# Editing a nanobody against a Microvirga phage tail assembly chaperone

A proline, the second of two in a loop just beyond a helix, marked the binding site on the target, a phage tail assembly chaperone from Microvirga. No experiment stands behind these structures or outcomes; all are computed predictions.

Target: MPRFYDTCAGPIGGLYLPPVAWDVLQRETIQTLAELVDLADRLEQFDGMEPRMAEVIREALVRVAPPEEPTVGEMLLGPWCA

Starting nanobody: EVQLVESGGGVVQPGGSLRLSCAASGFIFYIPGMYWYRQAAGIERELIASIIGGSITGYVDSVKGRFTISRDNSENTMYLQMNSLRAEDTGLYYCTAVEIDPSSSELNRTDYWGQGTLVTVSS

Modelled complex:
């Protein structure tokens, strides 16, 4: 069972996802938040996208970078995924 | 730049309903997500509802099943339908949005906040 609390920053700013989720997005060439939002209700249609992983990504989108205090937008959270 | 204006707040009895609106105006690149925050007296602001794109929604547990966030399919207007209101729902409700340039791969986001609309649920 994947461990969803072990998340990291990646190429799409404001998202914190497990490394395996970042790998799927990179493989599918999803590089921007706009692209991901457009596909978010259809993620299960990609080969190799498990329903649980699709839910993890959608939950992260719900929580991605909601407006907060002005100092939060910097790279202060978590390591960058390798 | 974007301006957000909330409306629809007011006084309502427990068990009642209100519908909040938030209109975004100005020059808009792309708003992937819009959000409602709530602030009760003496409490920090709380994210209560999110809508990403036109259909991906999230709610804090205290409002699930009672509140529904929605977004006009071609517009810069978001709504919060609030049903079965309780005294603890009283507070200042803020509309918020994140704007990005969809042609940029860099983290170039701008956050906007409305001034808030007051909801009072009187017993």
């Amino acid at each position: 069972m994947p461990r969803f609390y072990d998340t990291c920053a990646g190429p799409i700013g404001g998202l914190y996802l497990p490394p395996v989720a970042w790998d799927v997005l990179q493989r599918e060439t999803i590089q921007t938040l706009a692209e991901l939002v457009d596909l978010a209700d259809r993620l299960e249609q990609f080969d190799g996208m498990e329903p649980r992983m699709a839910e993890v990504i959608r939950e992260a989108l719900v929580r991605v970078a909601p407006p907060e205090e002005p100092t939060v937008g910097e790279m202060l959270l978590g390591p960058w995924c390798a | 730049e974007v301006q957000l204006v909330e409306s629809g707040g007011g006084v309502v009895q427990p068990g009642g309903s209100l519908r909040l609106s938030c209109a975004a105006s100005g020059f808009i690149f792309y708003i992937p997500g819009m959000y409602w925050y709530r602030q009760a007296a003496g409490i920090e602001r709380e994210l209560i509802a999110s809508i990403i794109g036109g259909s991906i929604t999230g709610y804090v547990d205290s409002v699930k099943g009672r509140f529904t966030i929605s977004r006009d399919n071609s517009e810069n207007t978001m709504y919060l339908q609030m049903n079965s209101l309780r005294a603890e729902d009283t507070g200042l409700y803020y509309c918020t949005a994140v704007e990005i340039d969809p042609s940029s791969s860099e983290l170039n986001r701008t956050d906007y906040w409305g001034q808030g609309t007051l909801v009072t649920v009187s017993s």

Numbering is sequential along each chain and follows no antibody scheme. Initially, binder Tyr35, Tyr37, Thr96, Val98, Asp111 and Trp113 surrounded target Pro67. The binder's CDR1 and CDR2 loops covered a largely hydrophobic helical face that included target Leu33, Val37, Leu61 and Val62.

## 1. Ala97→Arg/Ser104→Thr

When Ala97→Arg/Ser104→Thr was introduced into the starting design, predicted binding declined. In CDR3, Ala97 had grazed target Pro67, while Ser104 had no lasting contact. The variant could not be placed reliably, perhaps because arginine needed too much room.

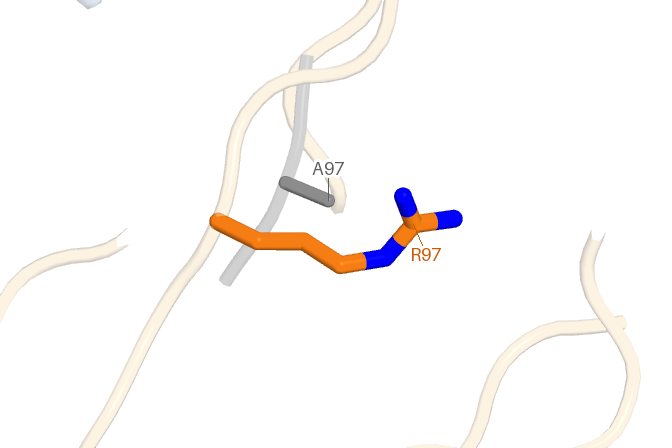
Ala97→Arg, old side chain gray and new orange, with no target residue (blue in other close-ups) near enough to draw. These views use one predicted model apiece and draw its polar contacts as dashes; a bond that most other predictions lack is treated as absent in the text.

## 2. Ile52→Phe/Gly58→His

Ile52→Phe/Gly58→His was a predicted impairment relative to the start. In CDR2, Ile52 had rested against target Val37, Leu61 and Val62, with Gly58 skimming Val62. No dependable complex emerged, suggesting that one or both rings crowded the helical face.

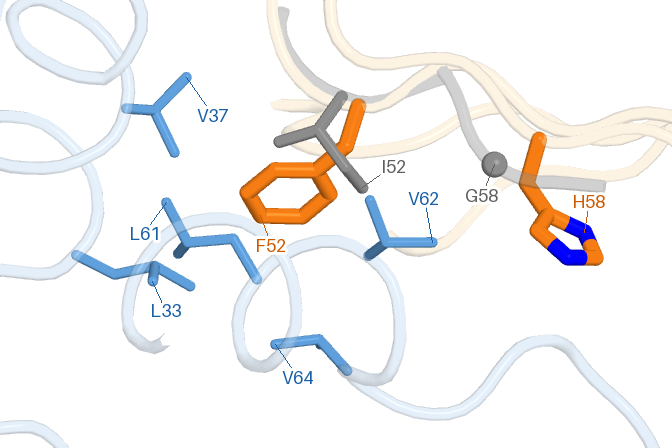
Ile52→Phe/Gly58→His beside target Val37, Leu61 and Val62.

## 3. Pro32→Tyr/Arg109→Lys

With Pro32→Tyr/Arg109→Lys, binding was expected to be better, and this became the running best. In CDR1, Pro32 had reached only target Leu33. Tyrosine added Val37 and Val64 and hydrogen-bonded to the Leu61 backbone, plausibly filling a hydrophobic gap, although its effect was not isolated. In CDR3, Lys109 stayed against target Ala65 without arginine's hydrogen bond. Binder Tyr30, Asp111 and Trp113 lost contacts, while Leu107 met target Leu33.

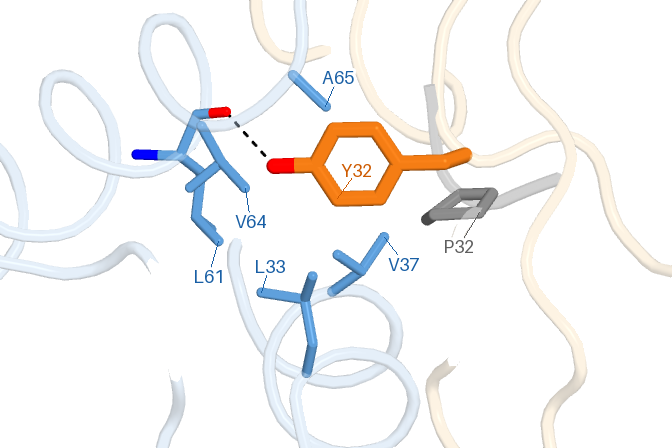
Pro32→Tyr among target Leu33, Val37, Leu61 and Val64.

## 4. Tyr32→His/Gly58→Thr

Variant Tyr32→His/Gly58→Thr was modelled as a severely compromised binder relative to the running best, with no trustworthy placement. The smaller, more polar histidine may have failed to replace tyrosine against target Leu33, Val37 and Val64, or threonine may have crowded Val62.

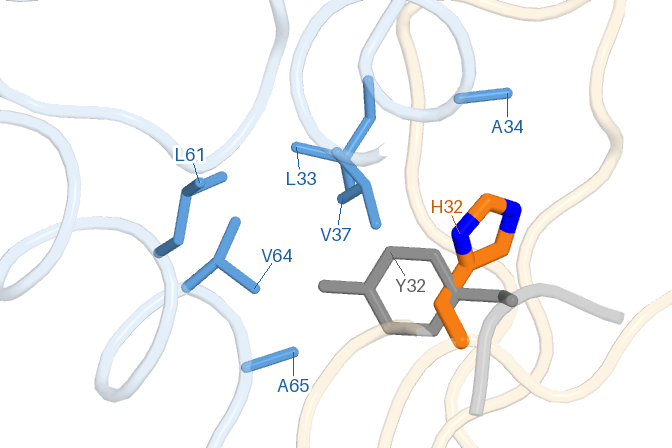
Tyr32→His near target Leu33, Val37, Leu61 and Val64.

## 5. Ile52→Val/Ile100→Asp/Leu107→His

The computed consequence of Ile52→Val/Ile100→Asp/Leu107→His was a large loss of binding, leaving the complex uncertain. Valine shortened a side chain that had met target Val37, Leu61 and Val62. In CDR3, Ile100 and Leu107 had both covered target Leu33, a nonpolar surface probably ill suited to aspartate or histidine.

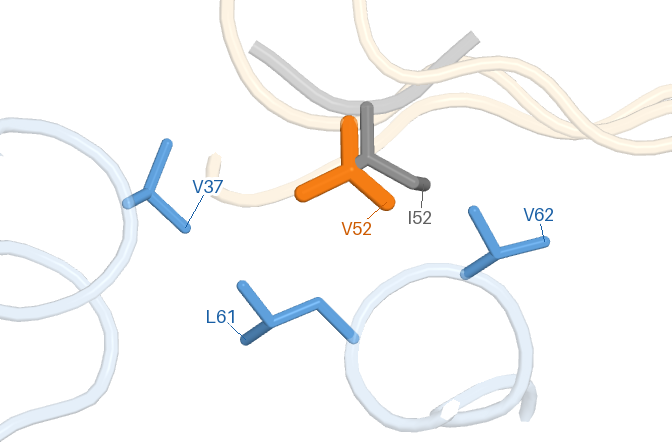
Ile52→Val facing target Val37, Leu61 and Val62.

## 6. Gly54→Lys/Gly58→Ala/Ser103→Tyr

When Gly54→Lys/Gly58→Ala/Ser103→Tyr was introduced, predicted binding improved greatly, and all three edits were carried forward. Alanine set a methyl group against target Val62, which glycine had only skimmed. Lys54 in CDR2 made no persistent contact, and Tyr103 in CDR3 merely brushed target Thr32. Elsewhere, binder Ser105 formed a backbone-to-backbone hydrogen bond with target Gly13, Tyr30 regained target Ala34, and Leu107 moved from target Leu33 to Val64. Both closer packing and a rearranged CDR3 may have contributed.

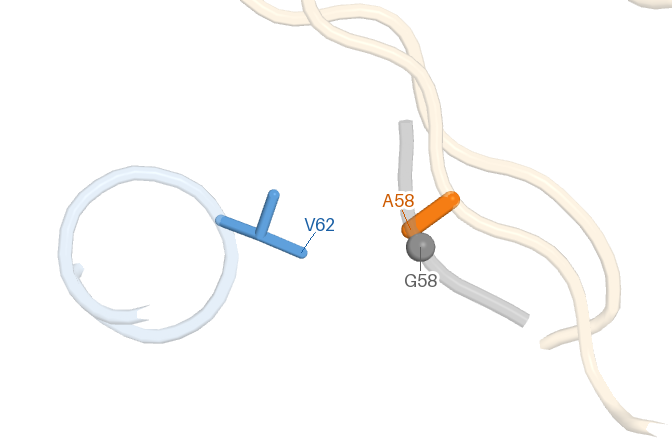
Gly58→Ala beside target Val62.

## 7. Ser104→Asn/Ser105→Tyr

Ser104→Asn/Ser105→Tyr was a predicted setback. Position 104 lost its marginal contact with target Thr32, and Tyr105 leaned on that threonine instead of bonding to target Gly13, apparently a poor exchange. Binder Val98 and Leu107 also lost packing.

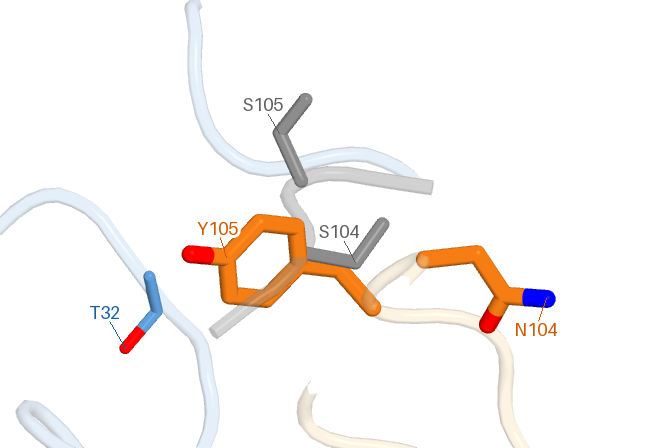
Ser104→Asn/Ser105→Tyr near target Thr32, with the old binder laid onto the new pose.

## 8. Tyr35→Ile/Lys109→Met

With Tyr35→Ile/Lys109→Met, binding was expected to be far poorer, and no reliable arrangement was found. Tyr35 in CDR1 had lain against target Pro66 and Pro67. Aromatic rings stack well on proline, which isoleucine probably could not imitate, although removing the charge beside target Ala65 may also have mattered.

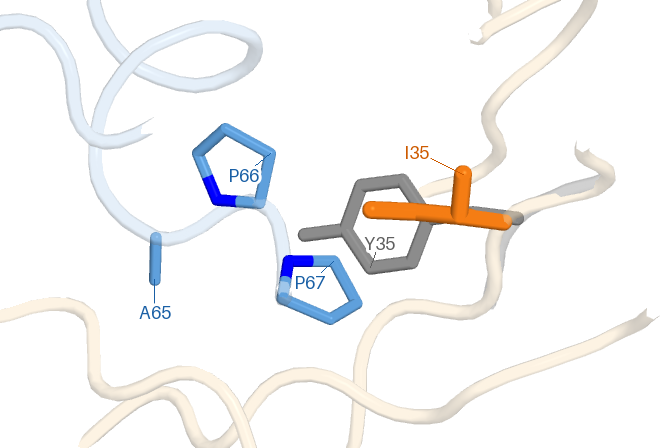
Tyr35→Ile near target Ala65, Pro66 and Pro67, with the variant laid onto the earlier pose.

## 9. Tyr35→Leu/Ser50→Trp

Variant Tyr35→Leu/Ser50→Trp was modelled as a much weaker binder, without a settled position. Leucine removed the ring beside the target prolines, while tryptophan added bulk in CDR2 where serine had scarcely reached target Val62. Either could have spoiled the fit.

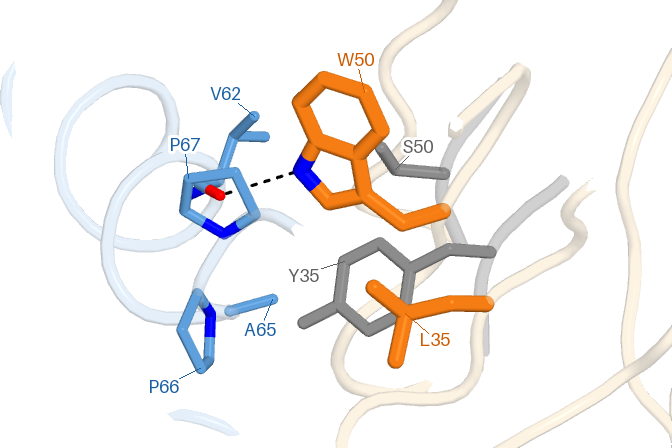
Tyr35→Leu/Ser50→Trp with target Val62, Ala65, Pro66 and Pro67.

## 10. Tyr30→Leu/Thr96→Asp

Tyr30→Leu/Thr96→Asp brought a computed loss of binding. Position 30 in CDR1 released target Ala34, and position 96 in CDR3 released target Pro67. Binder Tyr35 and Val98 lost their proline contacts too, suggesting that a carboxylate disturbed this nonpolar cluster.

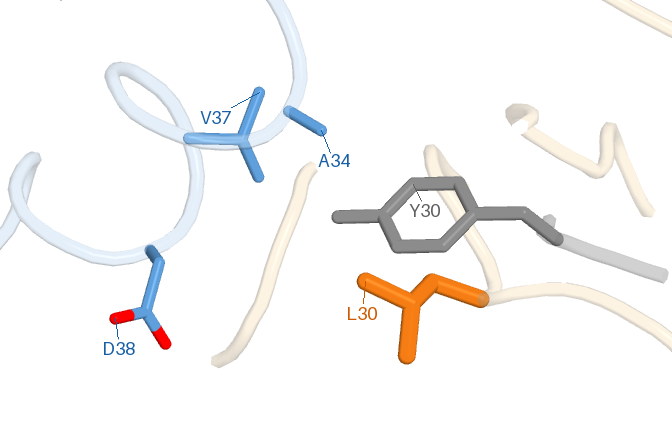
Tyr30→Leu near target Ala34, Val37 and Asp38.

## 11. Ile56→Gln/Val98→Leu/Ser105→Gln

When Ile56→Gln/Val98→Leu/Ser105→Gln was introduced, predicted binding fell sharply. Ile56 in CDR2 had contacted target Ala40 and Arg58, Val98 had met target Ala65 and Pro67, and Ser105 had bonded to target Gly13. Without a credible complex, the cause could not be located.

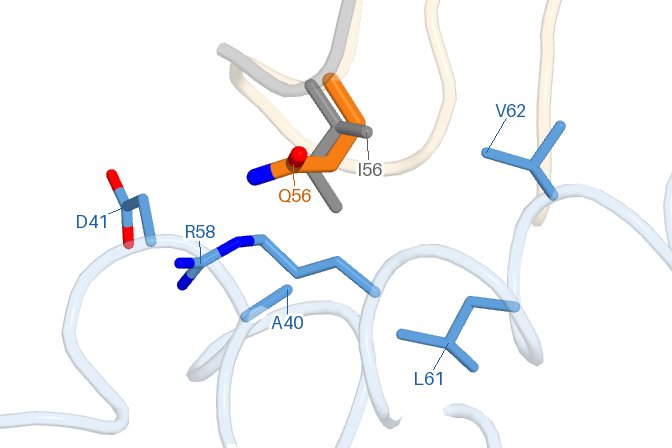
Ile56→Gln beside target Ala40, Asp41 and Arg58.

## 12. Phe29→Ser/Asp111→Glu

Phe29→Ser/Asp111→Glu was a predicted improvement and became the running best. Glu111 in CDR3 kept aspartate's contact with target Pro67 and added a hydrogen bond to the Glu68 backbone, plausibly through its longer reach. Binder Tyr30 and Lys109 gained hydrogen bonds to the backbones of target Ala34 and Pro66, respectively. Position 29 in CDR1 had no stable contact before or after, but may have acted indirectly.

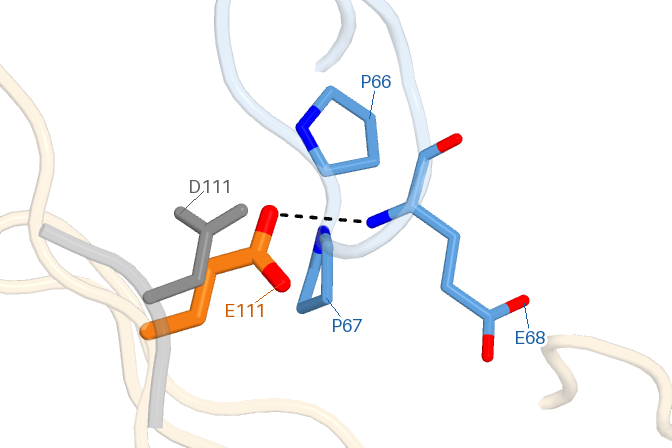
Asp111→Glu alongside target Pro66, Pro67 and Glu68.

## 13. Tyr32→Phe/Ser104→Thr/Glu111→Asp

With Tyr32→Phe/Ser104→Thr/Glu111→Asp, binding was expected to be poorer. Phenylalanine preserved tyrosine's packing but lacked the hydroxyl for bonding to the target Leu61 backbone. Asp111 disengaged from target Pro67 and Glu68, and Thr104 lost a faint contact with target Thr32. The missing hydrogen bonds offered a likely explanation, although others formed elsewhere.

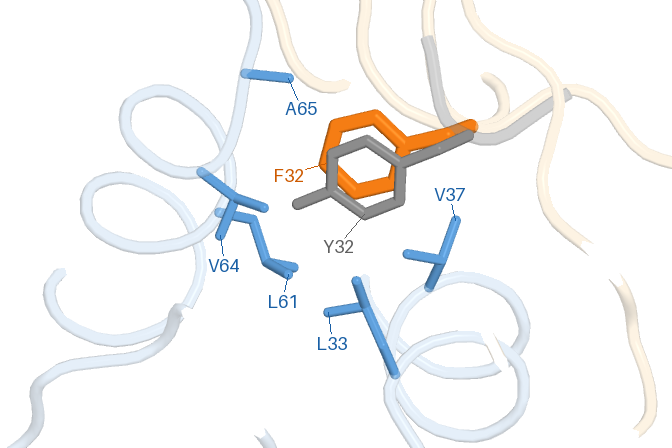
Tyr32→Phe among target Leu33, Val37, Leu61, Val64 and Ala65.

## 14. Ala58→Pro/Ile100→Met

Variant Ala58→Pro/Ile100→Met was modelled as a compromised binder. Proline still met target Val62, but flexible methionine only grazed target Leu33, where branched isoleucine had apparently fitted more snugly. Binder Tyr30 also lost its hydrogen bonds to target Ala34 and Asp38.

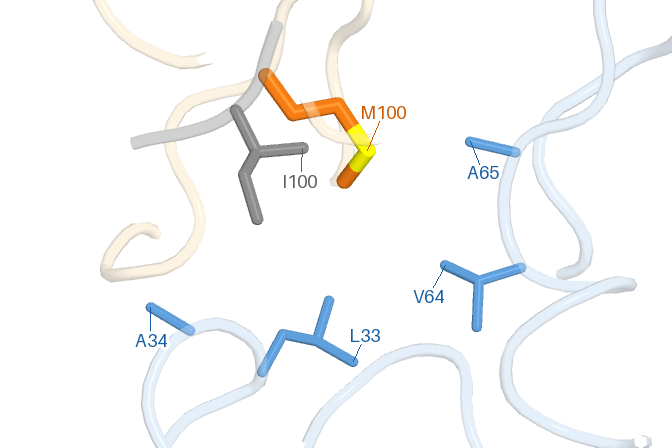
Ile100→Met near target Leu33, Ala34, Val64 and Ala65.

## 15. Ile56→Phe/Lys109→Phe

The computed consequence of Ile56→Phe/Lys109→Phe was a large loss. Phe56 kept target Arg58 but exchanged Ala40 for Val62. Phe109 lay against target Val64 and Ala65, without lysine's hydrogen bonds to the Pro66 and Glu69 backbones. A salt bridge between binder Arg45 and target Glu68 also disappeared, suggesting that this acidic loop needed polar partners.

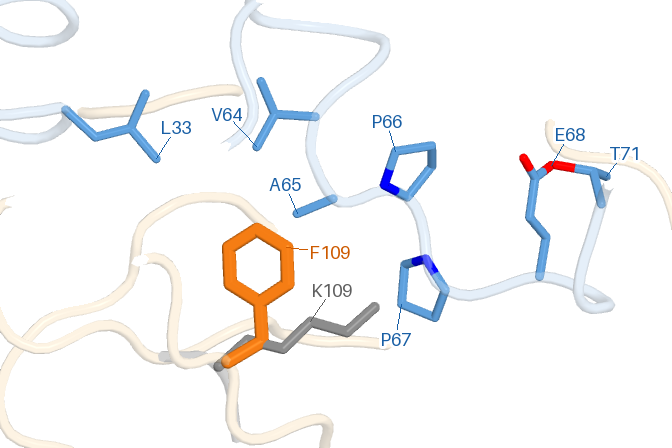
Lys109→Phe with target Val64, Ala65, Pro66 and Glu68.

## 16. Tyr35→Arg/Ile100→Tyr

When Tyr35→Arg/Ile100→Tyr was introduced, predicted binding declined steeply. Arg35 hydrogen-bonded to the backbones of target Val62 and Val64 but left the prolines. Tyr100 covered target Leu33 and Ala34, possibly displacing binder Tyr30, which lost its contacts. The new interactions apparently did not repay those surrendered.

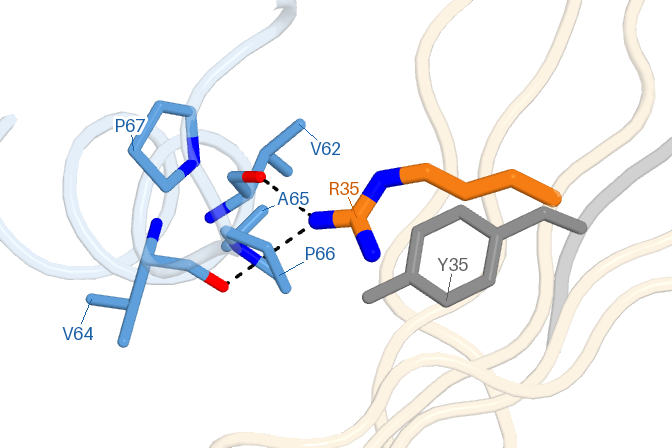
Tyr35→Arg near target Val62, Val64, Pro66 and Pro67.

## The resulting design and the target's preferences

The overall best design came from step 12 and was predicted to bind far better than the start, with a confidently modelled interface. It carried Phe29→Ser/Pro32→Tyr/Gly54→Lys/Gly58→Ala/Ser103→Tyr/Arg109→Lys/Asp111→Glu.

Final nanobody: EVQLVESGGGVVQPGGSLRLSCAASGFISYIYGMYWYRQAAGIERELIASIIGKSITAYVDSVKGRFTISRDNSENTMYLQMNSLRAEDTGLYYCTAVEIDPYSSELNKTEYWGQGTLVTVSS

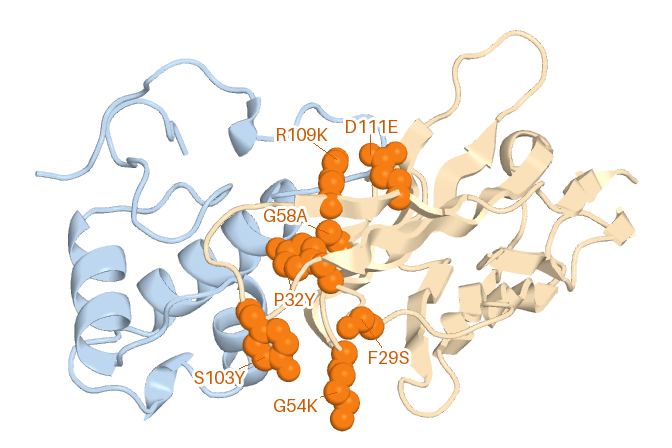
The final complex, target pale blue and binder pale orange, with side chains that differ from the start as orange spheres.

Because edits always came in groups, preferences at single positions remained inferences. Against the target's helical face, the predictions favored tyrosines at binder positions 30 and 32, combining packing with hydrogen bonds, isoleucines at 52, 56 and 100, and a small alanine at 58. Around target Pro67, they favored aromatic Tyr35 and compact, uncharged Thr96 and Val98, alongside the unedited framework residues Tyr37 and Trp113. Long, polar Lys109 and Glu111 suited that loop's backbone, while Ser105 paired with target Gly13.

The predictions argued against removing the ring at binder position 35, adding bulk at 50, 52 or 97, going beyond alanine at 58, placing aspartate at 96 or 100, or making 109 hydrophobic.